# A minibinder for peptide deformylase, swap by swap

Let's begin with a histidine. It belongs to the metal-binding HEXXH motif of our target, peptide deformylase from Bacteroidota, and the last residue of our 71-residue minibinder rests against it.

Here is the target: MAVLEVIKMGNPLLRKVSEAVDIDEIKSDDFQGFVDDLIATMRNKSGVGIAAPQVGVLKRVFTMEAKKNERYPDKKSFPLSVVINPRIETLSDEMVDSWEGCLSIPGIRGRLKRYKTVKLSGYDIKGNRFEKVLDDFSAIVAQHELDHLNGVLLIDRMPSMETLSFQEEYDTYWNV

And here is the starting binder: SYWEELFRPYIDDPEGAYARAKQLQRQVLAALAAGDTARARRLAQESRQLHRTVKAHGLDLSKDPNGQYDI

Backbone model:
Amino acid sequence: MAVLEVIKMGNPLLRKVSEAVDIDEIKSDDFQGFVDDLIATMRNKSGVGIAAPQVGVLKRVFTMEAKKNERYPDKKSFPLSVVINPRIETLSDEMVDSWEGCLSIPGIRGRLKRYKTVKLSGYDIKGNRFEKVLDDFSAIVAQHELDHLNGVLLIDRMPSMETLSFQEEYDTYWNV
Amino acid sequence: SYWEELFRPYIDDPEGAYARAKQLQRQVLAALAAGDTARARRLAQESRQLHRTVKAHGLDLSKDPNGQYDI
Repeated sequence: MAVLEVIKMGNPLLRKVSEAVDIDEIKSDDFQGFVDDLIATMRNKSGVGIAAPQVGVLKRVFTMEAKKNERYPDKKSFPLSVVINPRIETLSDEMVDSWEGCLSIPGIRGRLKRYKTVKLSGYDIKGNRFEKVLDDFSAIVAQHELDHLNGVLLIDRMPSMETLSFQEEYDTYWNV
Repeated sequence: SYWEELFRPYIDDPEGAYARAKQLQRQVLAALAAGDTARARRLAQESRQLHRTVKAHGLDLSKDPNGQYDI
């Protein structure tokens, strides 16, 4: 289990479309080991999500996890999910504003719109197909990670560059 | 330093530090809405120094209370 290097915006691999994972490959030792490394990388970098292209691997897999904290029980949380060959279907037209950062765009945030409620489908780490309805924060995270698999960064979805902010400015003026 | 002395109570109080940071941000926005730019600038400096001071001691207020960055 290793922490992998996270590549940054400007690296052309972040703009590639990732390839589907062969379902027969999921249970292989190599793929299982890669997913373990991807999870370890997400956790080491304190992220709530990470996509394989962010570590230079152009496969359609991402992970997401938001920890629960007993001291802050109303903070958003969801258990670890490994999503292979993901698909997102929107379930309504309702959108919410999202202030997003990215491990591949360190120290910067921007405001964009995401669909509030989606159906996420794909394969899990055991190779089983699943579907799950997500809303609010978990829906935002899944959409962000799927975008990485299509070579799309959060800055591509901003309606304007006016909210693109360094972290200290975000913390001072926007993080309420 | 002056800032380290001022914010010493928050170094070991993550809940208090998050609350103070939110309070300072609300005060910055209120000062801007009132047109009091001098007050807004002083409060923004205090907010930045709170973040920097507690971060130097291992508390990153840019992460959520669970120790994770929002995406």

Nothing here comes from an assay: every structure and every effect on binding is a model's prediction.

That histidine is the target's His144, which forms a pocket with Val48, Ile140 and Val141 around binder Ile71. The binder's tail leads there past target Ser46 and Lys67, while its second and third helices meet the target's C-terminal stretch, Gln167 to Val176. Each mutant is built on the best design so far, which I'll call the baseline, and is compared with it.

## The third helix and the tail

We start with A44E, in the binder's third helix. The model suggests that it leaves affinity for the target lower than before. Ala44 only grazes target Thr172 and Tyr173, whereas glutamate lies against Tyr173 and hydrogen-bonds to it. Over in the tail, though, binder Lys63 and Asn66 lose hydrogen bonds to target Ser46 and Lys67, which may outweigh the local gain. We keep alanine.

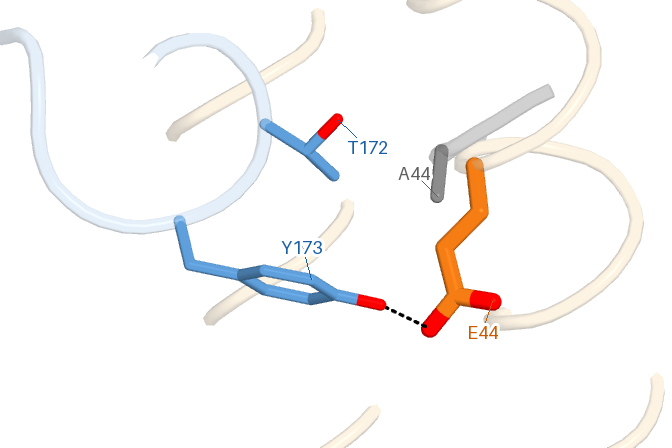
A44E beside target Thr172 and Tyr173, with the old side chain in gray, the new one in orange and target residues in blue. In every panel, a dashed line is a polar contact in that particular model; the text follows the consensus of the predictions, so the two can differ.

The N66Q mutant, in the tail, is predicted to bind less avidly than the baseline. Asn66 hydrogen-bonds to target Asn69 and the backbone of Lys67. Glutamine bonds to target Asp74 instead, and the binder shifts. The amide is the same, but one more methylene seems to carry it past its old partners, so asparagine stays.

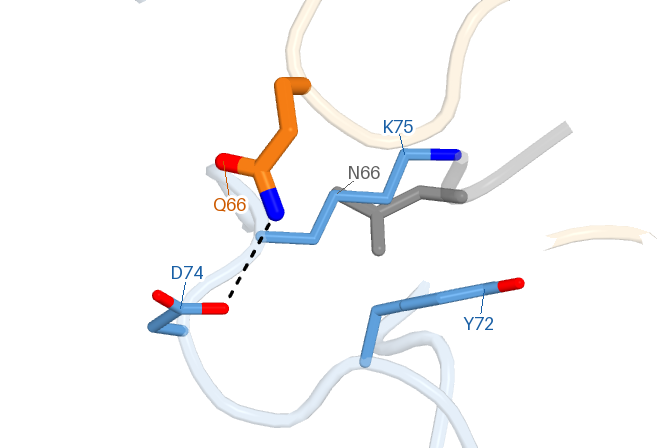
N66Q near target Tyr72, Asp74 and Lys75, with the old binder overlaid on the new pose.

With R48K, in the third helix, predicted affinity increases. Arg48 hardly reaches target Glu168, Glu169 and Thr172. Lysine settles against Glu168 and Thr172 and forms a salt bridge with Glu169, while binder Leu29 picks up target Tyr173. Both side chains are positive, so the slimmer lysine probably just fits this acidic patch better. R48K enters the baseline.

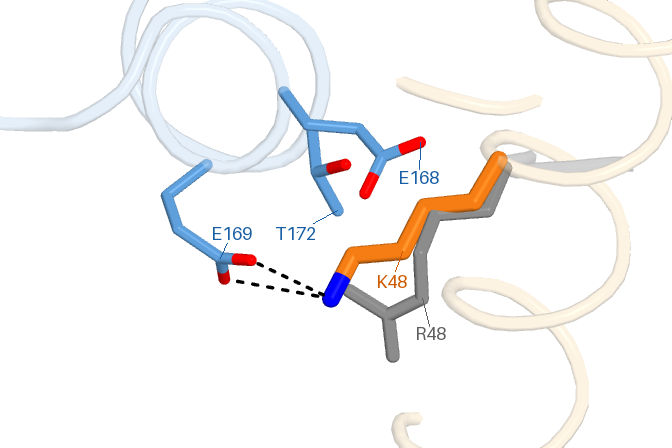
R48K with target Glu168, Glu169 and Thr172.

## The pocket and the second helix

Now take I71F, at the tip of the tail. The model suggests that this swap lowers affinity. Isoleucine touches target Val48, Phe137, Val141 and His144. Phenylalanine keeps those, adds Glu100 and Ile140, and trades a backbone hydrogen bond with Arg109 for bonds with Gly101 and Leu103. Yet binder Lys48 and Lys63 lose contacts, so seating the ring may disturb the rest of the interface. We keep isoleucine.

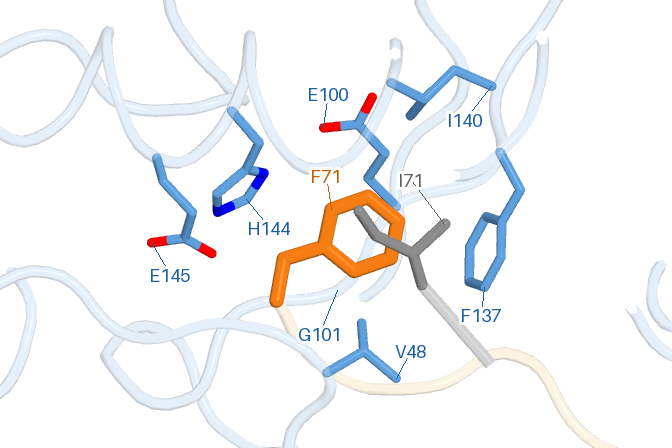
I71F among target Val48, Glu100, Phe137 and His144, with the old binder overlaid on the new pose.

The Q25V mutant, in the second helix, is predicted to bind more avidly than the baseline. Gln25 hydrogen-bonds to the backbone of target Asp171 and Asn175. Valine gives up those bonds, still touches Thr172, Asn175 and Val176, and adds Tyr173. Binder Lys22 also gains a bond to the backbone of target Val176. A compact nonpolar group may suit this surface better than an amide, which must shed water to make its bonds. We carry Q25V forward.

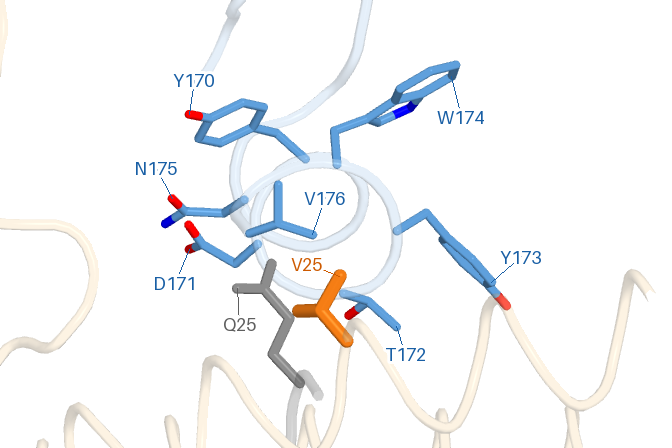
Q25V against the target stretch from Tyr170 to Val176.

L29Q+L61K+I71H changes the second helix and both ends of the tail, and predicted affinity decreases. Leu29 only brushes target Tyr173, while glutamine bonds to its backbone. Binder position 61 has no lasting contact either way. His71 gains hydrogen bonds, including one to target Glu145, but loses isoleucine's packing with Phe137 and Ile140, and the binder moves. Lost nonpolar contact could be the cost, though we can't single out one swap. None is kept.

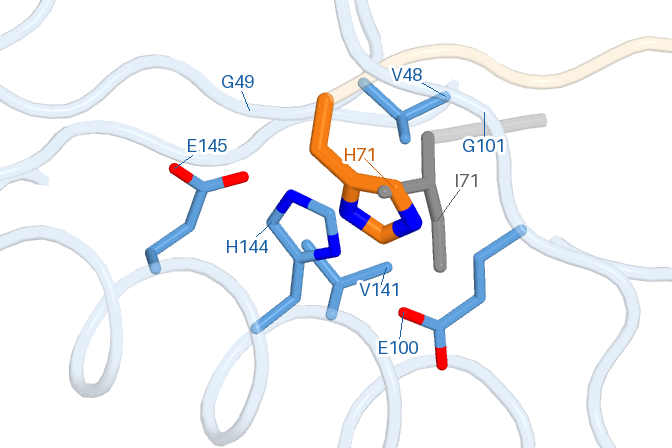
I71H among target Val48, Gly101, His144 and Glu145.

## Along the tail

Next comes S47T+K63Q+P65Q, one swap in the third helix and two in the tail. The model suggests that affinity ends up lower than before. Thr47 meets target Thr172 more fully than serine does, but Gln63 loses lysine's bond to target Ser46, and Gln65 lies against target Asp74 where proline meets Tyr72. The binder repositions, and its Asn66 lets go of target Lys67 and Asn69. Losing proline's rigidity may contribute. The baseline stands.

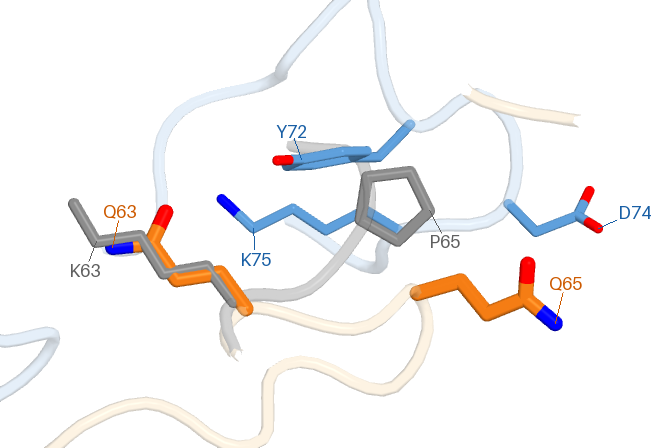
P65Q and K63Q near target Tyr72, Asp74 and Lys75, with the old binder overlaid on the new pose.

The tail mutant Q68T+Y69D+I71F is expected to bind far less avidly than the baseline. Gln68 hydrogen-bonds to the backbone of target Gly47, Glu65 and Lys67; threonine sits over by Trp99 and Arg109. Asp69 exchanges tyrosine's backbone pairing with target Ser46 for a salt bridge to Lys75, while Phe71 occupies the pocket. I71F alone is predicted to cost less on an earlier baseline, so the rerouting at 68 and 69 probably adds to the damage. We leave all three behind.

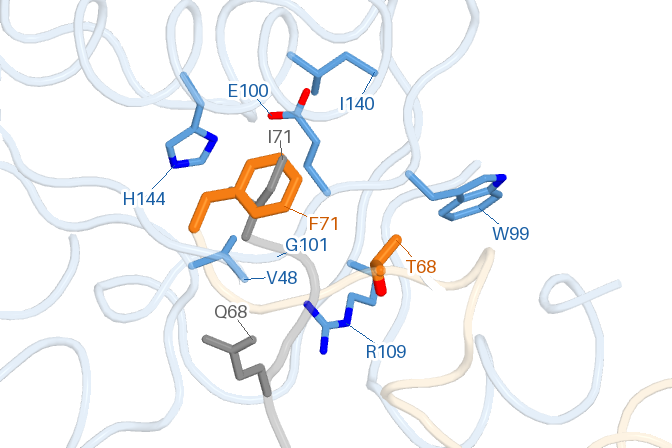
I71F and Q68T with target Val48, Trp99, Arg109 and His144.

For N66E+G67N+Y69F, also in the tail, predicted affinity decreases. Glu66 leaves target Lys67 and Asn69 for a salt bridge with Lys75. Binder positions 67 and 69 both lose their backbone bonds to target Ser46, with Asn67 turning to target Asn175 and Phe69 to target Phe137. The new partners apparently don't make up for the old ones, and the baseline is unchanged.

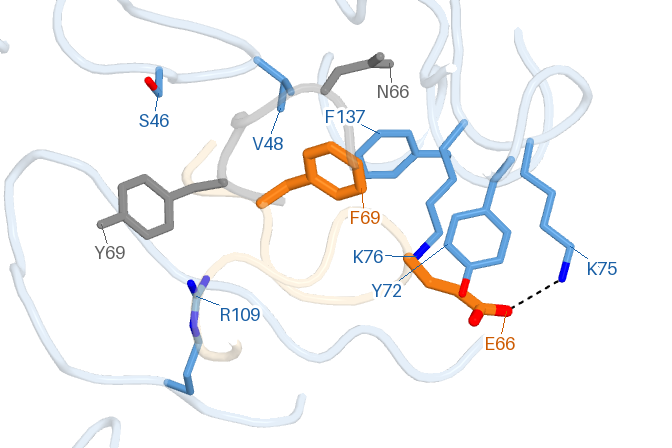
Y69F and N66E with target Ser46, Lys75, Lys76, Arg109 and Phe137.

What about D70E, just before the tip? The model suggests that it leaves affinity where it was. Asp70 has a salt bridge to target Lys76 and a backbone bond to Arg109, and it touches Phe137. Glutamate retains only the Phe137 contact, so those polar links seem to contribute little on balance. We stay with aspartate.

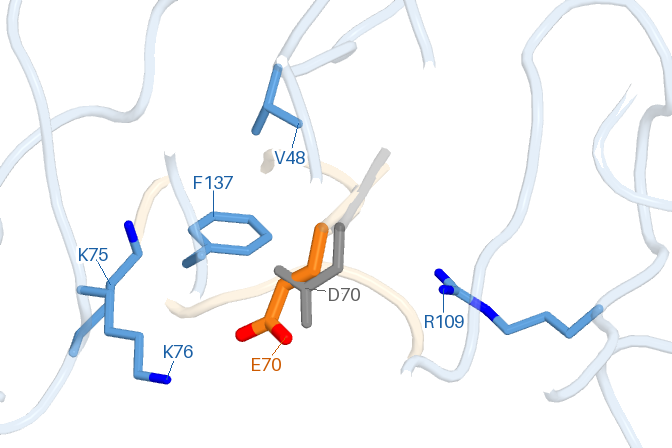
D70E near target Lys76, Arg109 and Phe137.

The K63L mutant, earlier in the tail, is predicted to bind about as well as the baseline. Lysine touches and hydrogen-bonds to target Ser46, while leucine finds no regular partner. That bond therefore looks dispensable by itself, a reason not to blame it alone for earlier losses. Lysine remains.

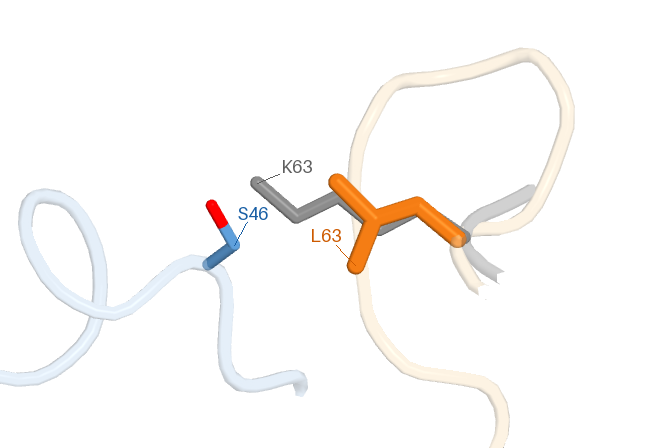
K63L beside target Ser46.

With K63F at the same position, predicted affinity decreases sharply. Phenylalanine also loses target Ser46 and makes no lasting contact, so the local contacts don't explain the difference from leucine. Elsewhere, binder Asn66 loses its bonds to target Lys67 and Asn69, and binder Lys48 comes off target Glu168. Perhaps the ring changes how the tail lies. We set it aside.

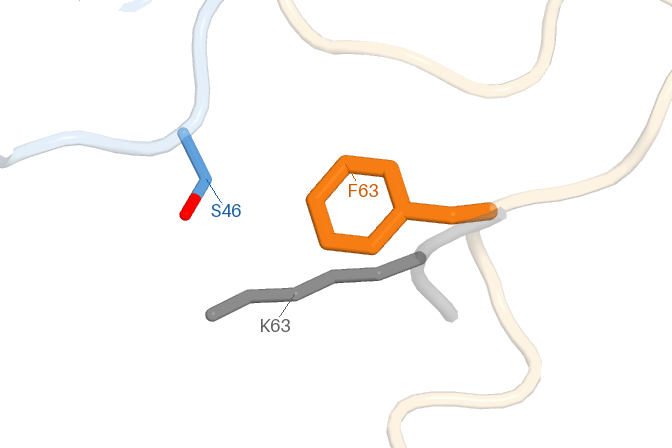
K63F beside target Ser46.

## The helical face and the end of the tail

Back in the third helix, we have K48E. The model suggests that it leaves affinity far lower than before. Lysine pairs with target Glu169, but with glutamate there is no reliable bound arrangement to inspect. The likely cause is repulsion, since we have put a negative charge next to target Glu168 and Glu169. Lys48 stays.

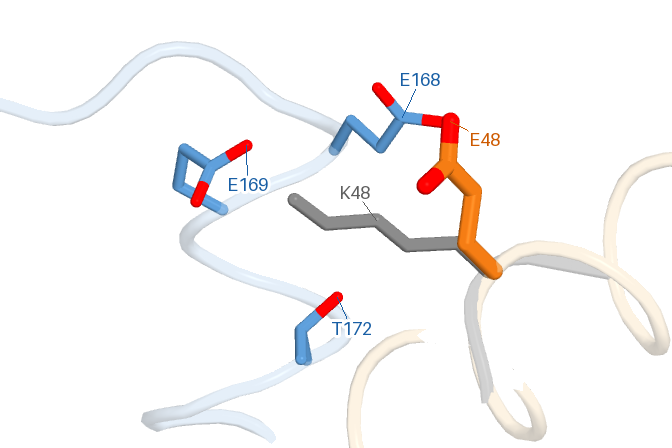
K48E overlaid on the earlier design's pose, near target Glu168, Glu169 and Thr172.

H51A+G67A+Q68W, spanning the third helix and the tail, is predicted to bind far less avidly than the baseline. In the baseline, His51 rests on target Asp171, Gly67 bonds to target Ser46, and Gln68 ties into the target's backbone. The mutant can't be placed with confidence. Trimming the histidine, stiffening the glycine position or replacing the amide with a bulky ring could each be responsible, and we keep none of them.

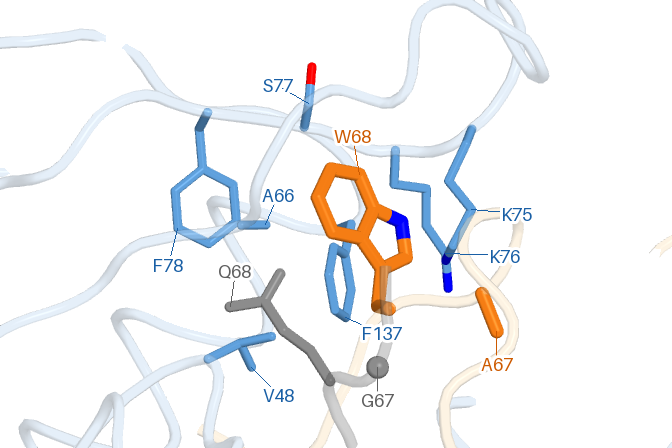
Q68W and G67A overlaid on the earlier design's pose, near target Val48, Ala66, Phe78 and Phe137.

For S47Y+N66E+I71W, in the same two regions, predicted affinity falls steeply. Again we have no trustworthy pose. The swaps put a large ring where Ser47 skims target Asp171 and Thr172, remove the Asn66 amide that bonds to target Lys67 and Asn69, and ask the pocket to take tryptophan. Crowding is plausible, but the effects can't be separated. The baseline holds.

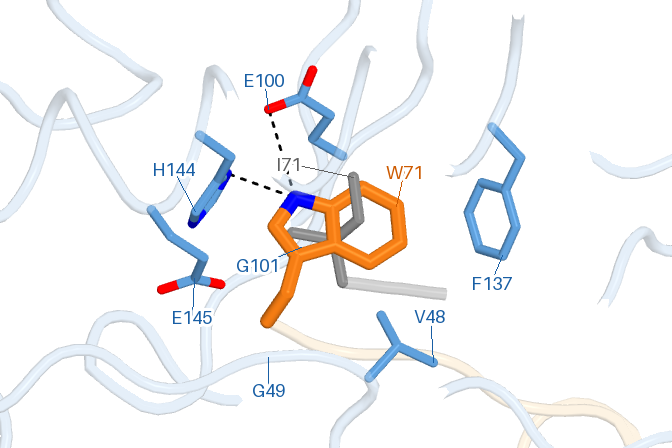
I71W with target Val48, Glu100, Phe137 and His144.

Now consider D64M+D70E+I71V, all in the tail. The model suggests that affinity is higher than before. Met64 trades aspartate's salt bridge with target Lys75 for packing against Phe137. Glu70 keeps the salt bridge to target Lys76. Val71 touches less of the pocket than isoleucine, but holds target Val48, Val141 and His144, and its backbone bonds to Gly101 and Arg109.

Perhaps the smaller tip lets the backbone settle while methionine covers target Phe137. D70E alone is predicted to be neutral, which points toward the other swaps or the combination, without telling us which. All three join the baseline.

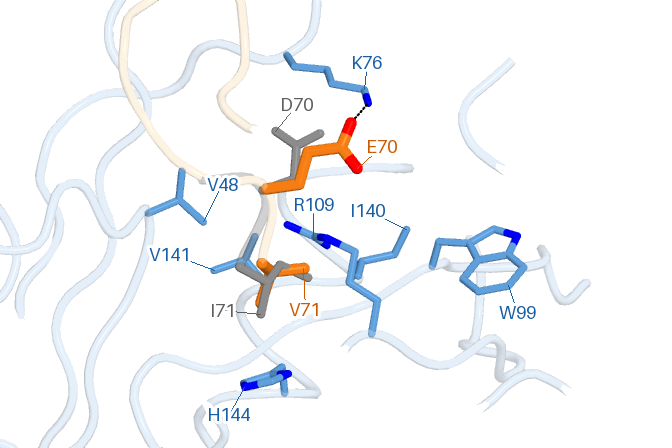
I71V and D70E with target Val48, Lys76, Arg109, Val141 and His144.

The L32I mutant, in the second helix, is expected to bind about as well as the baseline. Both isomers lie against target Tyr173, which seems indifferent to where this side chain branches. We keep leucine.

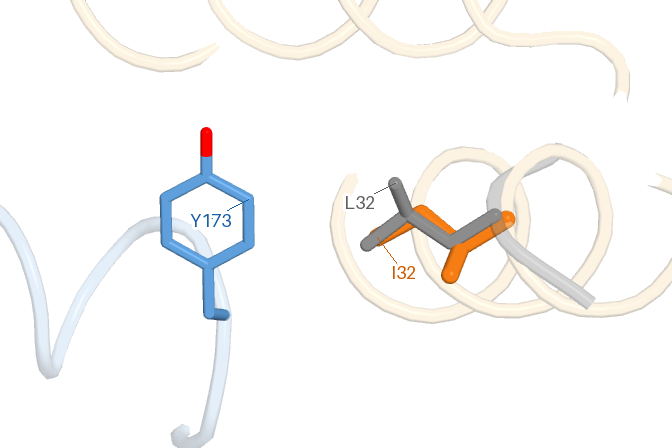
L32I beside target Tyr173.

## What this target wants

The best design overall carries Q25V+R48K+D64M+D70E+I71V. It is predicted to bind far better than the starting binder, and its interface is modelled with confidence.

Here is its sequence: SYWEELFRPYIDDPEGAYARAKQLVRQVLAALAAGDTARARRLAQESKQLHRTVKAHGLDLSKMPNGQYEV

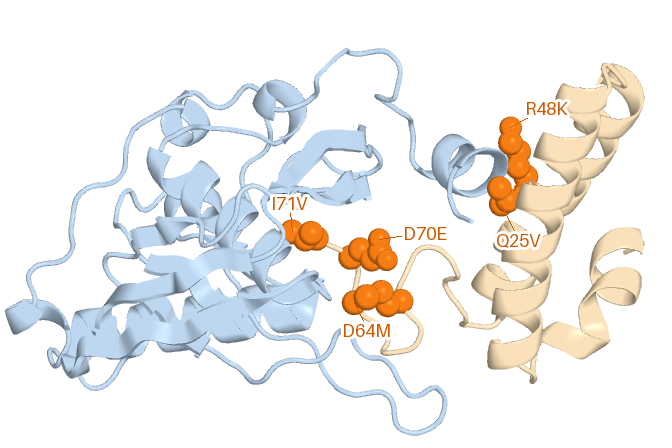
The whole final complex, with the target in pale blue, the binder in pale orange and side chains that differ from the start as orange spheres.

On the binder's helices, the predictions favor nonpolar side chains around target Tyr173: valine at 25 and 28, leucine or isoleucine at 32, and alanine over glutamate at 44. Opposite target Glu168 and Glu169 they favor positive charge, supplied by binder Arg52 and Lys48. At 48, lysine does better than arginine, and glutamate is the one to avoid.

In the binder's tail, they favor keeping Pro65 through Tyr69, especially the Asn66 and Gln68 amides that reach the target's backbone, although only position 66 is tested alone. Position 63 tolerates leucine but not phenylalanine, and 70 takes either acid. Finally, they favor a small branched aliphatic residue over a ring at 71. The best predicted combination puts valine there, against target His144, with binder Glu70 beside it and Met64 on target Phe137.